# Redesigning a nanobody against uroporphyrinogen-III C-methyltransferase

The target was uroporphyrinogen-III C-methyltransferase: MSVRVRRVYEPPEPDDGVRVLVDRLWPRGLSKDAAQVDEWPKALTPSTELRRRYHAGEGSYEEFGRRYEEELAAPEAVELLDRVRELAGKGTVTLLTAAKDPEESHAAVLARLLRT

The starting nanobody, numbered sequentially rather than by an antibody scheme: EVQLVESGGGVVQPGRSLRLSCAASGFTLDYYFMHWVRQAPGKGLEWIGNIIDERLIDYNPSLKSLVTISRDDSTNTLYLQMNSLRAEDTAIYYCARPAGFIIRNLPSIEGLEYWGKGTLVTVSS

Here is the predicted structure of the unmutated complex.
Amino acid sequence: MSVRVRRVYEPPEPDDGVRVLVDRLWPRGLSKDAAQVDEWPKALTPSTELRRRYHAGEGSYEEFGRRYEEELAAPEAVELLDRVRELAGKGTVTLLTAAKDPEESHAAVLARLLRT
Amino acid sequence: EVQLVESGGGVVQPGRSLRLSCAASGFTLDYYFMHWVRQAPGKGLEWIGNIIDERLIDYNPSLKSLVTISRDDSTNTLYLQMNSLRAEDTAIYYCARPAGFIIRNLPSIEGLEYWGKGTLVTVSS
């Protein structure tokens, strides 16, 4: 089982496996054909309010991560997490984000949760 | 459960405009590619277009200049605006949703699992 995190603006690679966009909004300037996104489970993304607070510098990344995990306990999100875990059990899943530092983003929080 | 209800059809004169609505319940509209499809009398299904995001809307090239798809997430409603209607636009118009969140598709009706009953648009003098 492999869960990777990559920036959506980096070129797709064959080793990416299933490419899953975990941003709320489609990446600016990137066509569907260029992005090669396989799935876009928008219910796995942080709420607008949580994103706004974090982008405004309110609270730490650790506090953001805790609140995001609380949001992911919602029924729709639990179902989607289980789907993504199922995919990751069969091959590589690559979580995609426009965040400039994917390893300090919500995608990294998701990757940790998916790895059990 | 998942329900899609189209409305706004009726008899209109050629050259007029019409806006169709699709009320969605049982799911959050914003999370899915939503599609409009039509079927003219005696013909097969014709894909009109889809939307998942204001930044990602695709149209059938032959209809692109005549239609606009939009959505209102606060009312969980999908819209189809049709302009300069012609007799050949007479059809039953459906909204439809795929089973999941797969977005790597050709523009097609394949994989659309939930459909409304449709709303009839008749373009007649």

All structures and effects on binding were computed, not measured.

## Round 1: Y31N+I52V

Binder Y31, in CDR1, rested against target K42 and A43, while I52, in CDR2, touched target W40 and K42. The predicted outcome was a loss of affinity. The variant could not be placed reliably, leaving the cause unclear.

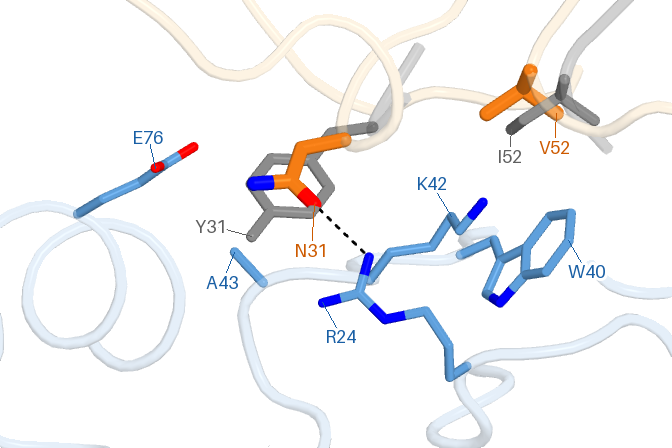
Y31N+I52V near target W40, K42 and A43, with old side chains gray, new ones orange and target residues blue. In every panel, a dashed line is a polar contact in that particular model; some don't hold up in repeat predictions, and the text doesn't count them.

## Round 2: D30T+I103L

Binder D30 formed salt bridges with target R24 and K42, and I103, in CDR3, lay against target W26 and V37. The variant was modelled as a looser binder than the parent sequence. Its placement was uncertain, but losing a negative charge beside two basic residues may have hurt.

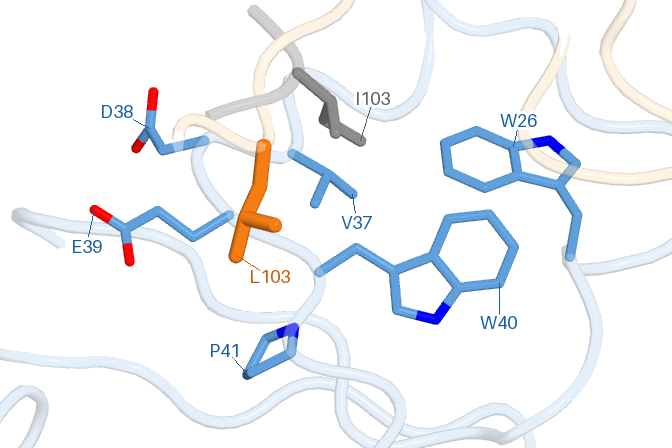
I103L overlaid on the parent's pose, near target W26, V37 and D38.

## Round 3: Y31K+D53Y

Binder Y31 touched target K42 and A43, while D53 met target W40 and hydrogen-bonded to the W26 backbone. Predicted engagement fell sharply, and no dependable complex emerged. Lysine may have been repelled by K42, and tyrosine may have been too bulky.

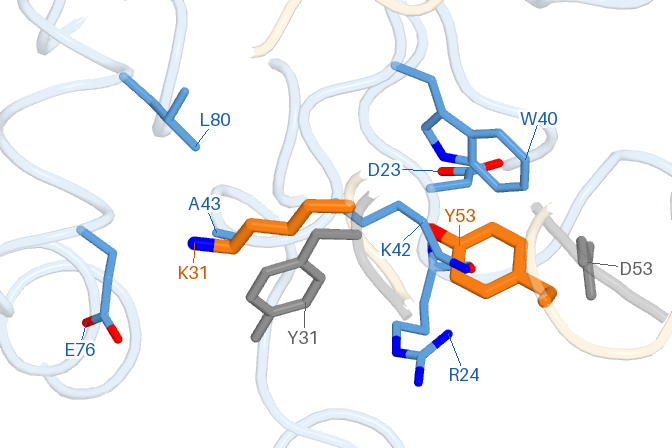
Y31K+D53Y overlaid on the parent's pose, near target R24, W40 and K42.

## Round 4: Y31E+I52M+R104K

Binder Y31 and I52 both touched target K42, and R104 formed a salt bridge with target D38. The prediction was a large loss of affinity. Without a trustworthy structure, none of the substitutions could be singled out.

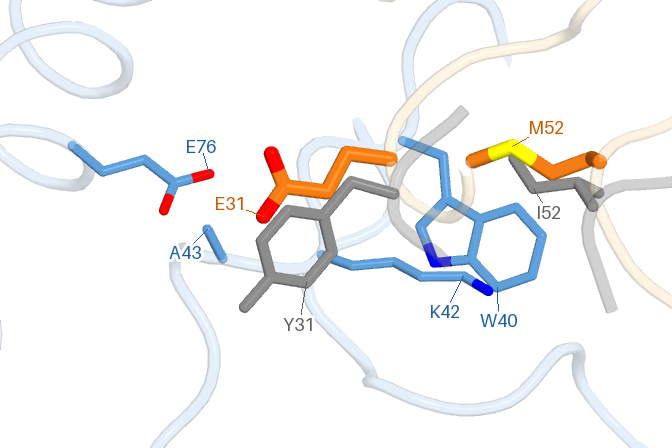
Y31E+I52M near target W40, K42 and A43.

## Round 5: I102T+E113A

In CDR3, I102 leaned on target E39, while E113 had no lasting contact. The result was a tighter predicted binder, which became the parent sequence. T102 hydrogen-bonded to E39, and a hydroxyl plausibly suits that carboxylate better than a hydrocarbon does, although E113A may have contributed.

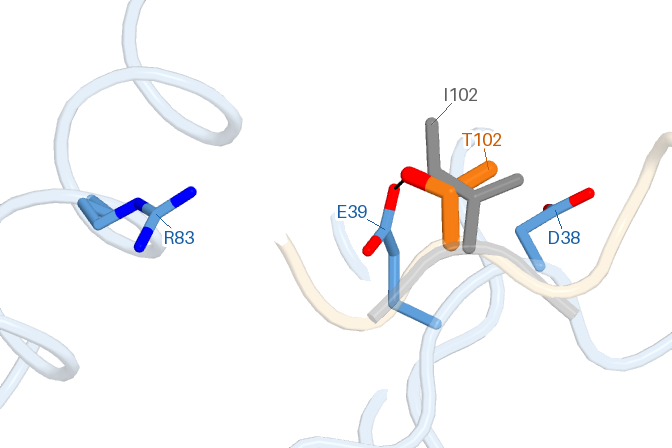
I102T near target D38, E39 and R83.

## Round 6: F33P+R55S+I103L

Binder F33 grazed target W40, R55 lay along target L25, W26 and R28, and I103 touched target W26 and V37. Predicted engagement stayed about the same, and the parent was kept. P33 and S55 made little or no contact, whereas L103 also rested on target D38 and W40. Gains and losses may have cancelled.

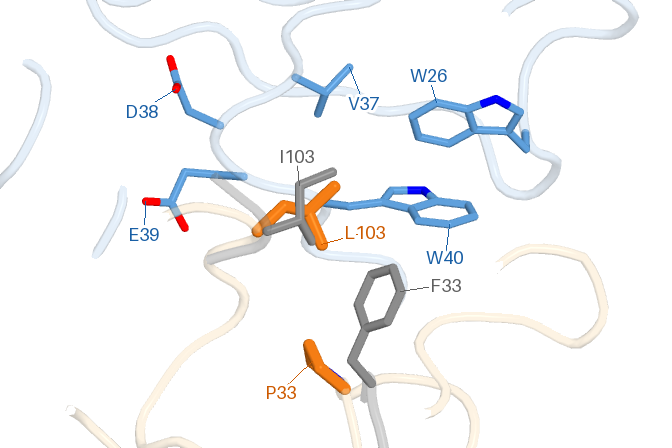
F33P+I103L near target W26, V37 and W40.

## Round 7: I52V+F101N

Binder I52 touched target W40 and K42, while F101 spread across target W40, P41, L80 and R83. Affinity was predicted to drop. V52 no longer reached K42, and N101 kept the backbone hydrogen bond with W40 but lost L80 and R83. Reduced packing at either position could be responsible.

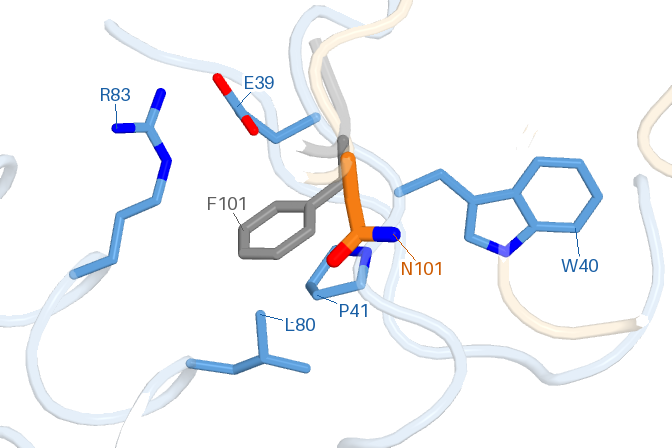
F101N near target W40, P41, L80 and R83.

## Round 8: D30S+Y31W+F101L

Binder D30 paired with target R24 and K42, Y31 touched target K42 and A43, and F101 covered the patch around target L80. This variant was expected to bind more loosely than its parent. W31 added no contacts, L101 lost target R83, and S30 gave up both salt bridges, a likely cost.

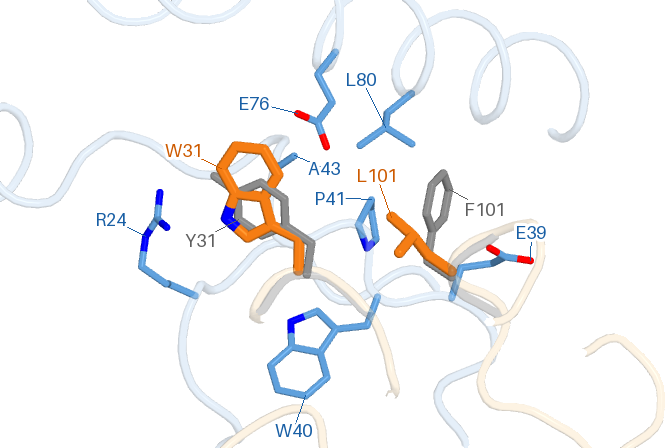
Y31W+F101L near target W40, P41, A43 and L80.

## Round 9: D30Y+F101R

Binder D30 offset the charges of target R24 and K42, and F101 sat against target W40, P41, L80 and R83. Modelled engagement waned steeply, with no convincing arrangement of the two proteins. Removing the acid and putting arginine near R83 may both have worsened the charge match.

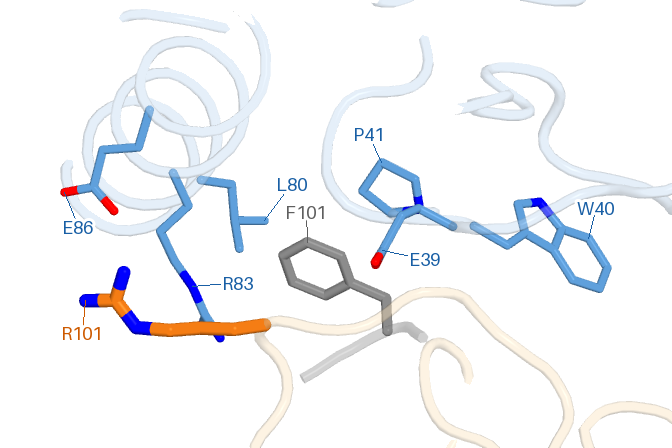
F101R overlaid on the parent's pose, near target W40, L80 and R83.

## Round 10: Y31N+F101N+I103L

Binder Y31 rested on target K42 and A43, F101 on the patch around target W40 and L80, and I103 on target W26 and V37. The predicted outcome was a gain of affinity, and all three substitutions were carried forward.

N31 hydrogen-bonded to target R24 and E76, N101 added a hydrogen bond to the W40 backbone, and L103 extended along target V37 through W40. Binder Y32 also engaged E76. Each substitution had appeared in a losing variant, so the benefit probably depended on the surrounding sequence.

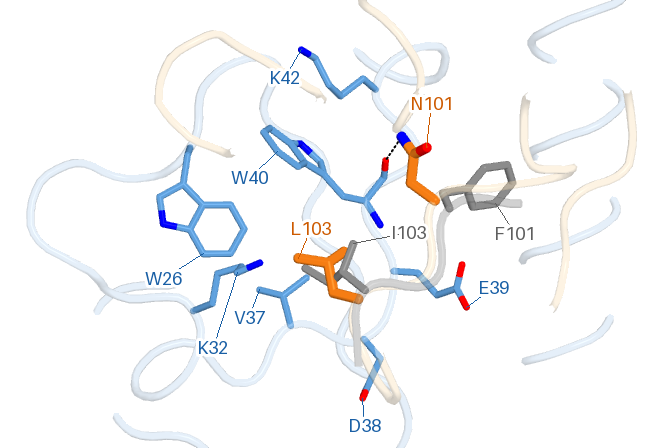
F101N+I103L near target W26, V37, D38, E39 and W40.

## Round 11: I52V+P98S+A99D

Binder I52 touched target W40 and K42, P98 had no stable contact, and A99 brushed target L80 and R83. The variant was modelled as a far looser binder. V52 lost its packing against K42, S98 and D99 found no partners, and binder N31 and N101 both shed hydrogen bonding. Replacing proline may have loosened CDR3, though I52V had also featured in earlier losses.

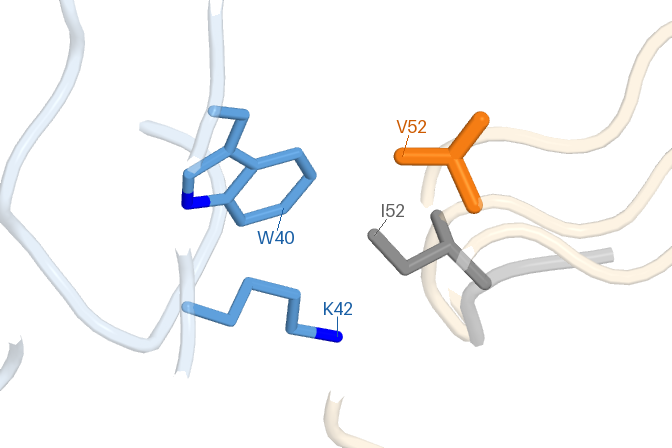
I52V near target W40 and K42.

## Round 12: N31M+Y32N

Binder N31 hydrogen-bonded to target R24 and E76, and Y32 also held E76. Predicted engagement weakened. M31 offered only packing and N32 made no lasting contact, suggesting that the polar links from CDR1 mattered.

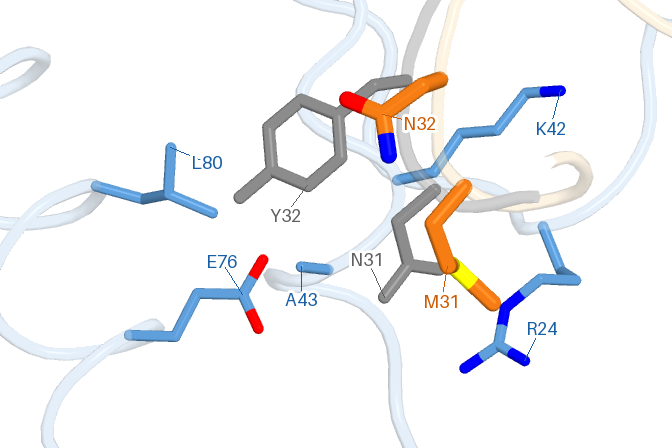
N31M+Y32N near target R24, A43 and E76.

## Round 13: D30W+Y32N+L103Y

Binder D30 paired with target R24, Y32 met target E76, and L103 lay against target W26 and V37 through W40. A large loss of affinity was predicted, and the binding geometry was unresolved. Lost polar contacts or crowding by the new aromatic rings could account for it.

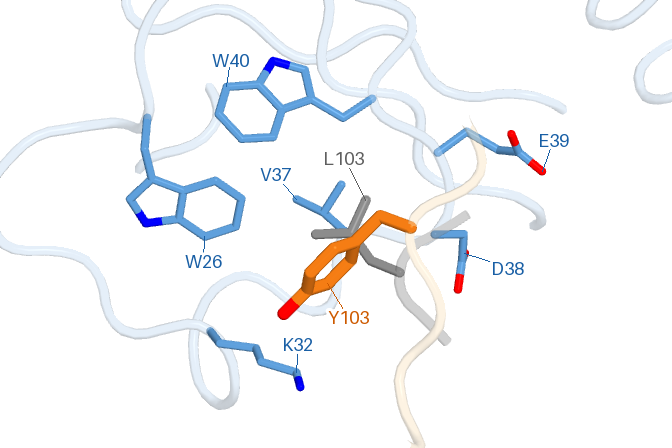
L103Y near target W26, V37 and W40.

## Round 14: Y32N+L103T

Binder Y32 touched target E76, while L103 leaned on target W26 and V37 and paired its backbone with target D38. The variant was expected to bind much more loosely. N32 lost E76, and T103 left W26 and V37, pairing with the backbone of target W40 instead. A small polar residue may have let the loop slip along the target.

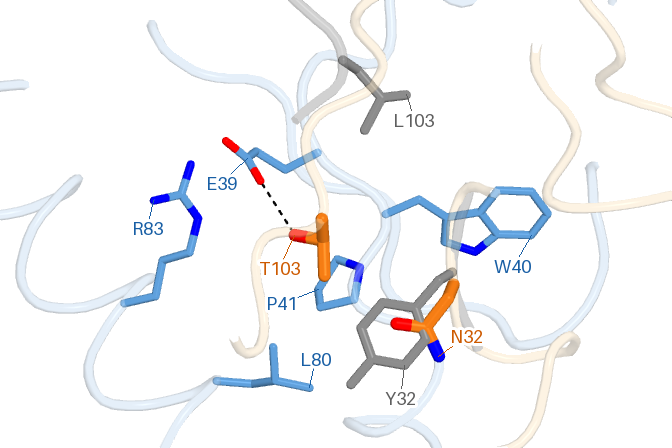
Y32N+L103T near target E39, W40 and P41, with the parent overlaid on the new pose.

## Round 15: P107N+E110S

Neither P107 nor E110, both in CDR3, consistently touched the target. Predicted engagement strengthened, making this the parent sequence. The new residues made no lasting contact either. Binder D53 gained a salt bridge with target K42, but that had also appeared in losing variants, so the contacts do not explain the improvement.

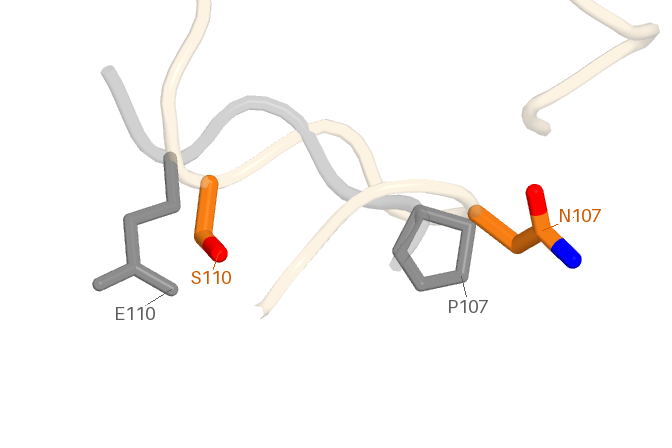
P107N+E110S, with no target residue close enough to draw.

## Round 16: D30P+F33S+D53A

Binder D30 and D53 formed salt bridges with target R24 and K42, respectively, and F33 rested on target W40. The prediction was a loss of affinity. Both bridges disappeared and S33 lost W40, although A53 still touched it. Leaving the basic patch without its acidic partners probably contributed.

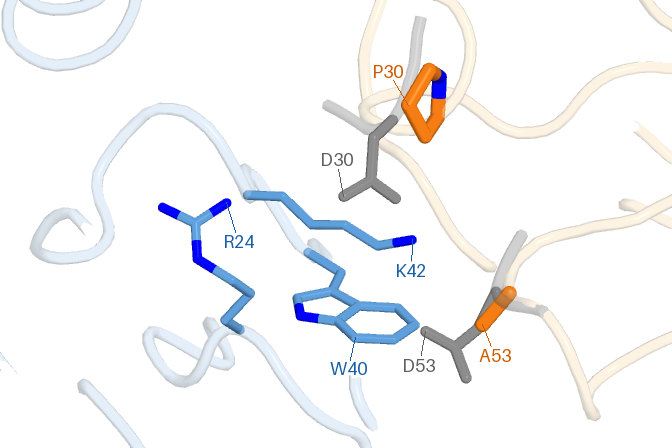
D30P+D53A near target R24, W40 and K42.

## Round 17: F27K+D58E

Binder F27 only skimmed target E76, and D58 paired with target K32. The result was a far looser predicted binder. E58 kept the salt bridge, but K27 had no partner, and binder D30 and N31 lost links to target R24 and E76, respectively. F27 may have supported the shape of CDR1 from within.

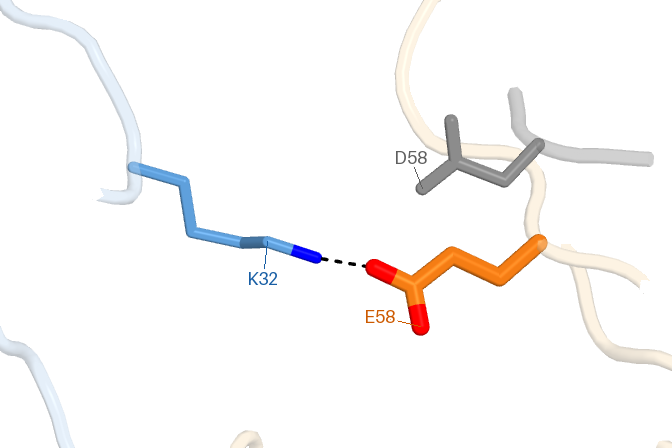
D58E beside target K32.

## Round 18: Y32D+L56P+L103N

Binder Y32 touched target E76, while L56 and L103 both rested on target W26. Predicted engagement dropped greatly, and the nanobody sat differently. D32 paired with target K42, P56 moved to target G29 through S31, and N103 shifted to target W40. Losing both leucines may have removed a hydrophobic anchor at W26.

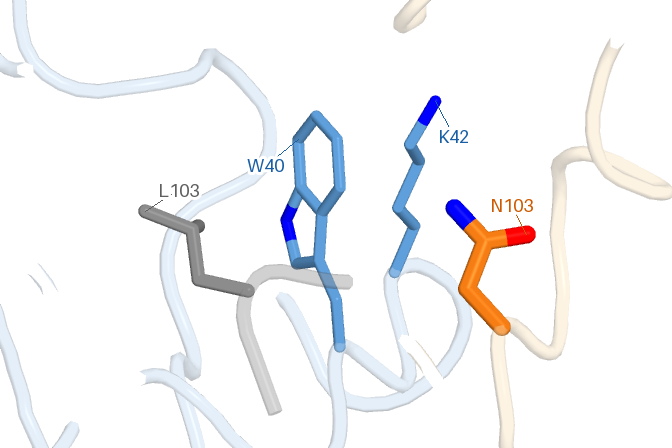
L103N near target W40 and K42, with the parent overlaid on the new pose.

## What this target wants from a binder

The best design came from round 15 and carried Y31N+F101N+I102T+I103L+P107N+E110S+E113A. It was predicted to bind far better than the start, with a confidently modelled interface.

Its sequence: EVQLVESGGGVVQPGRSLRLSCAASGFTLDNYFMHWVRQAPGKGLEWIGNIIDERLIDYNPSLKSLVTISRDDSTNTLYLQMNSLRAEDTAIYYCARPAGNTLRNLNSISGLAYWGKGTLVTVSS

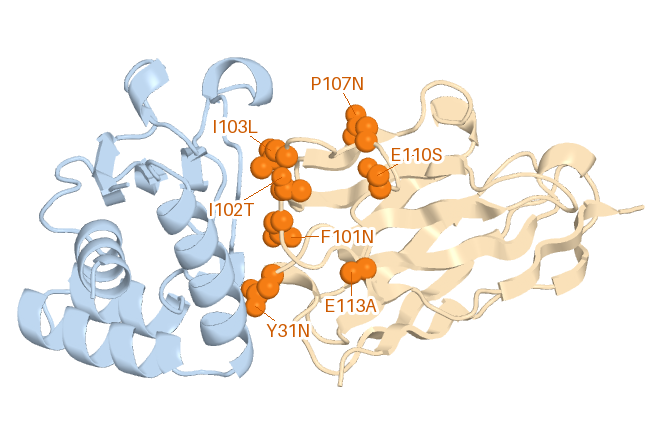
The final complex, with the target pale blue, the binder pale orange and side chains that differ from the start as orange spheres.

The predictions favor a CDR3 that pairs its backbone with target D38 and W40. Its side chains work best as a mixture: asparagine at 101 for the W40 backbone, threonine at 102 for target E39, leucine or isoleucine at 103 for target W26 and V37, and arginine at 104 for D38.

Around that loop, they favor acidic binder residues at 30, 53 and 58, facing target R24, K42 and K32. Binder N31 and Y32 suit target E76, while I52 and L56 provide hydrophobic cover for target W40 and W26.

They argue against removing the acids at binder positions 30 and 53, replacing F27, Y32 or I52, or putting a polar or aromatic residue at 103. Because substitutions were always tried together, these preferences are inferences from combinations.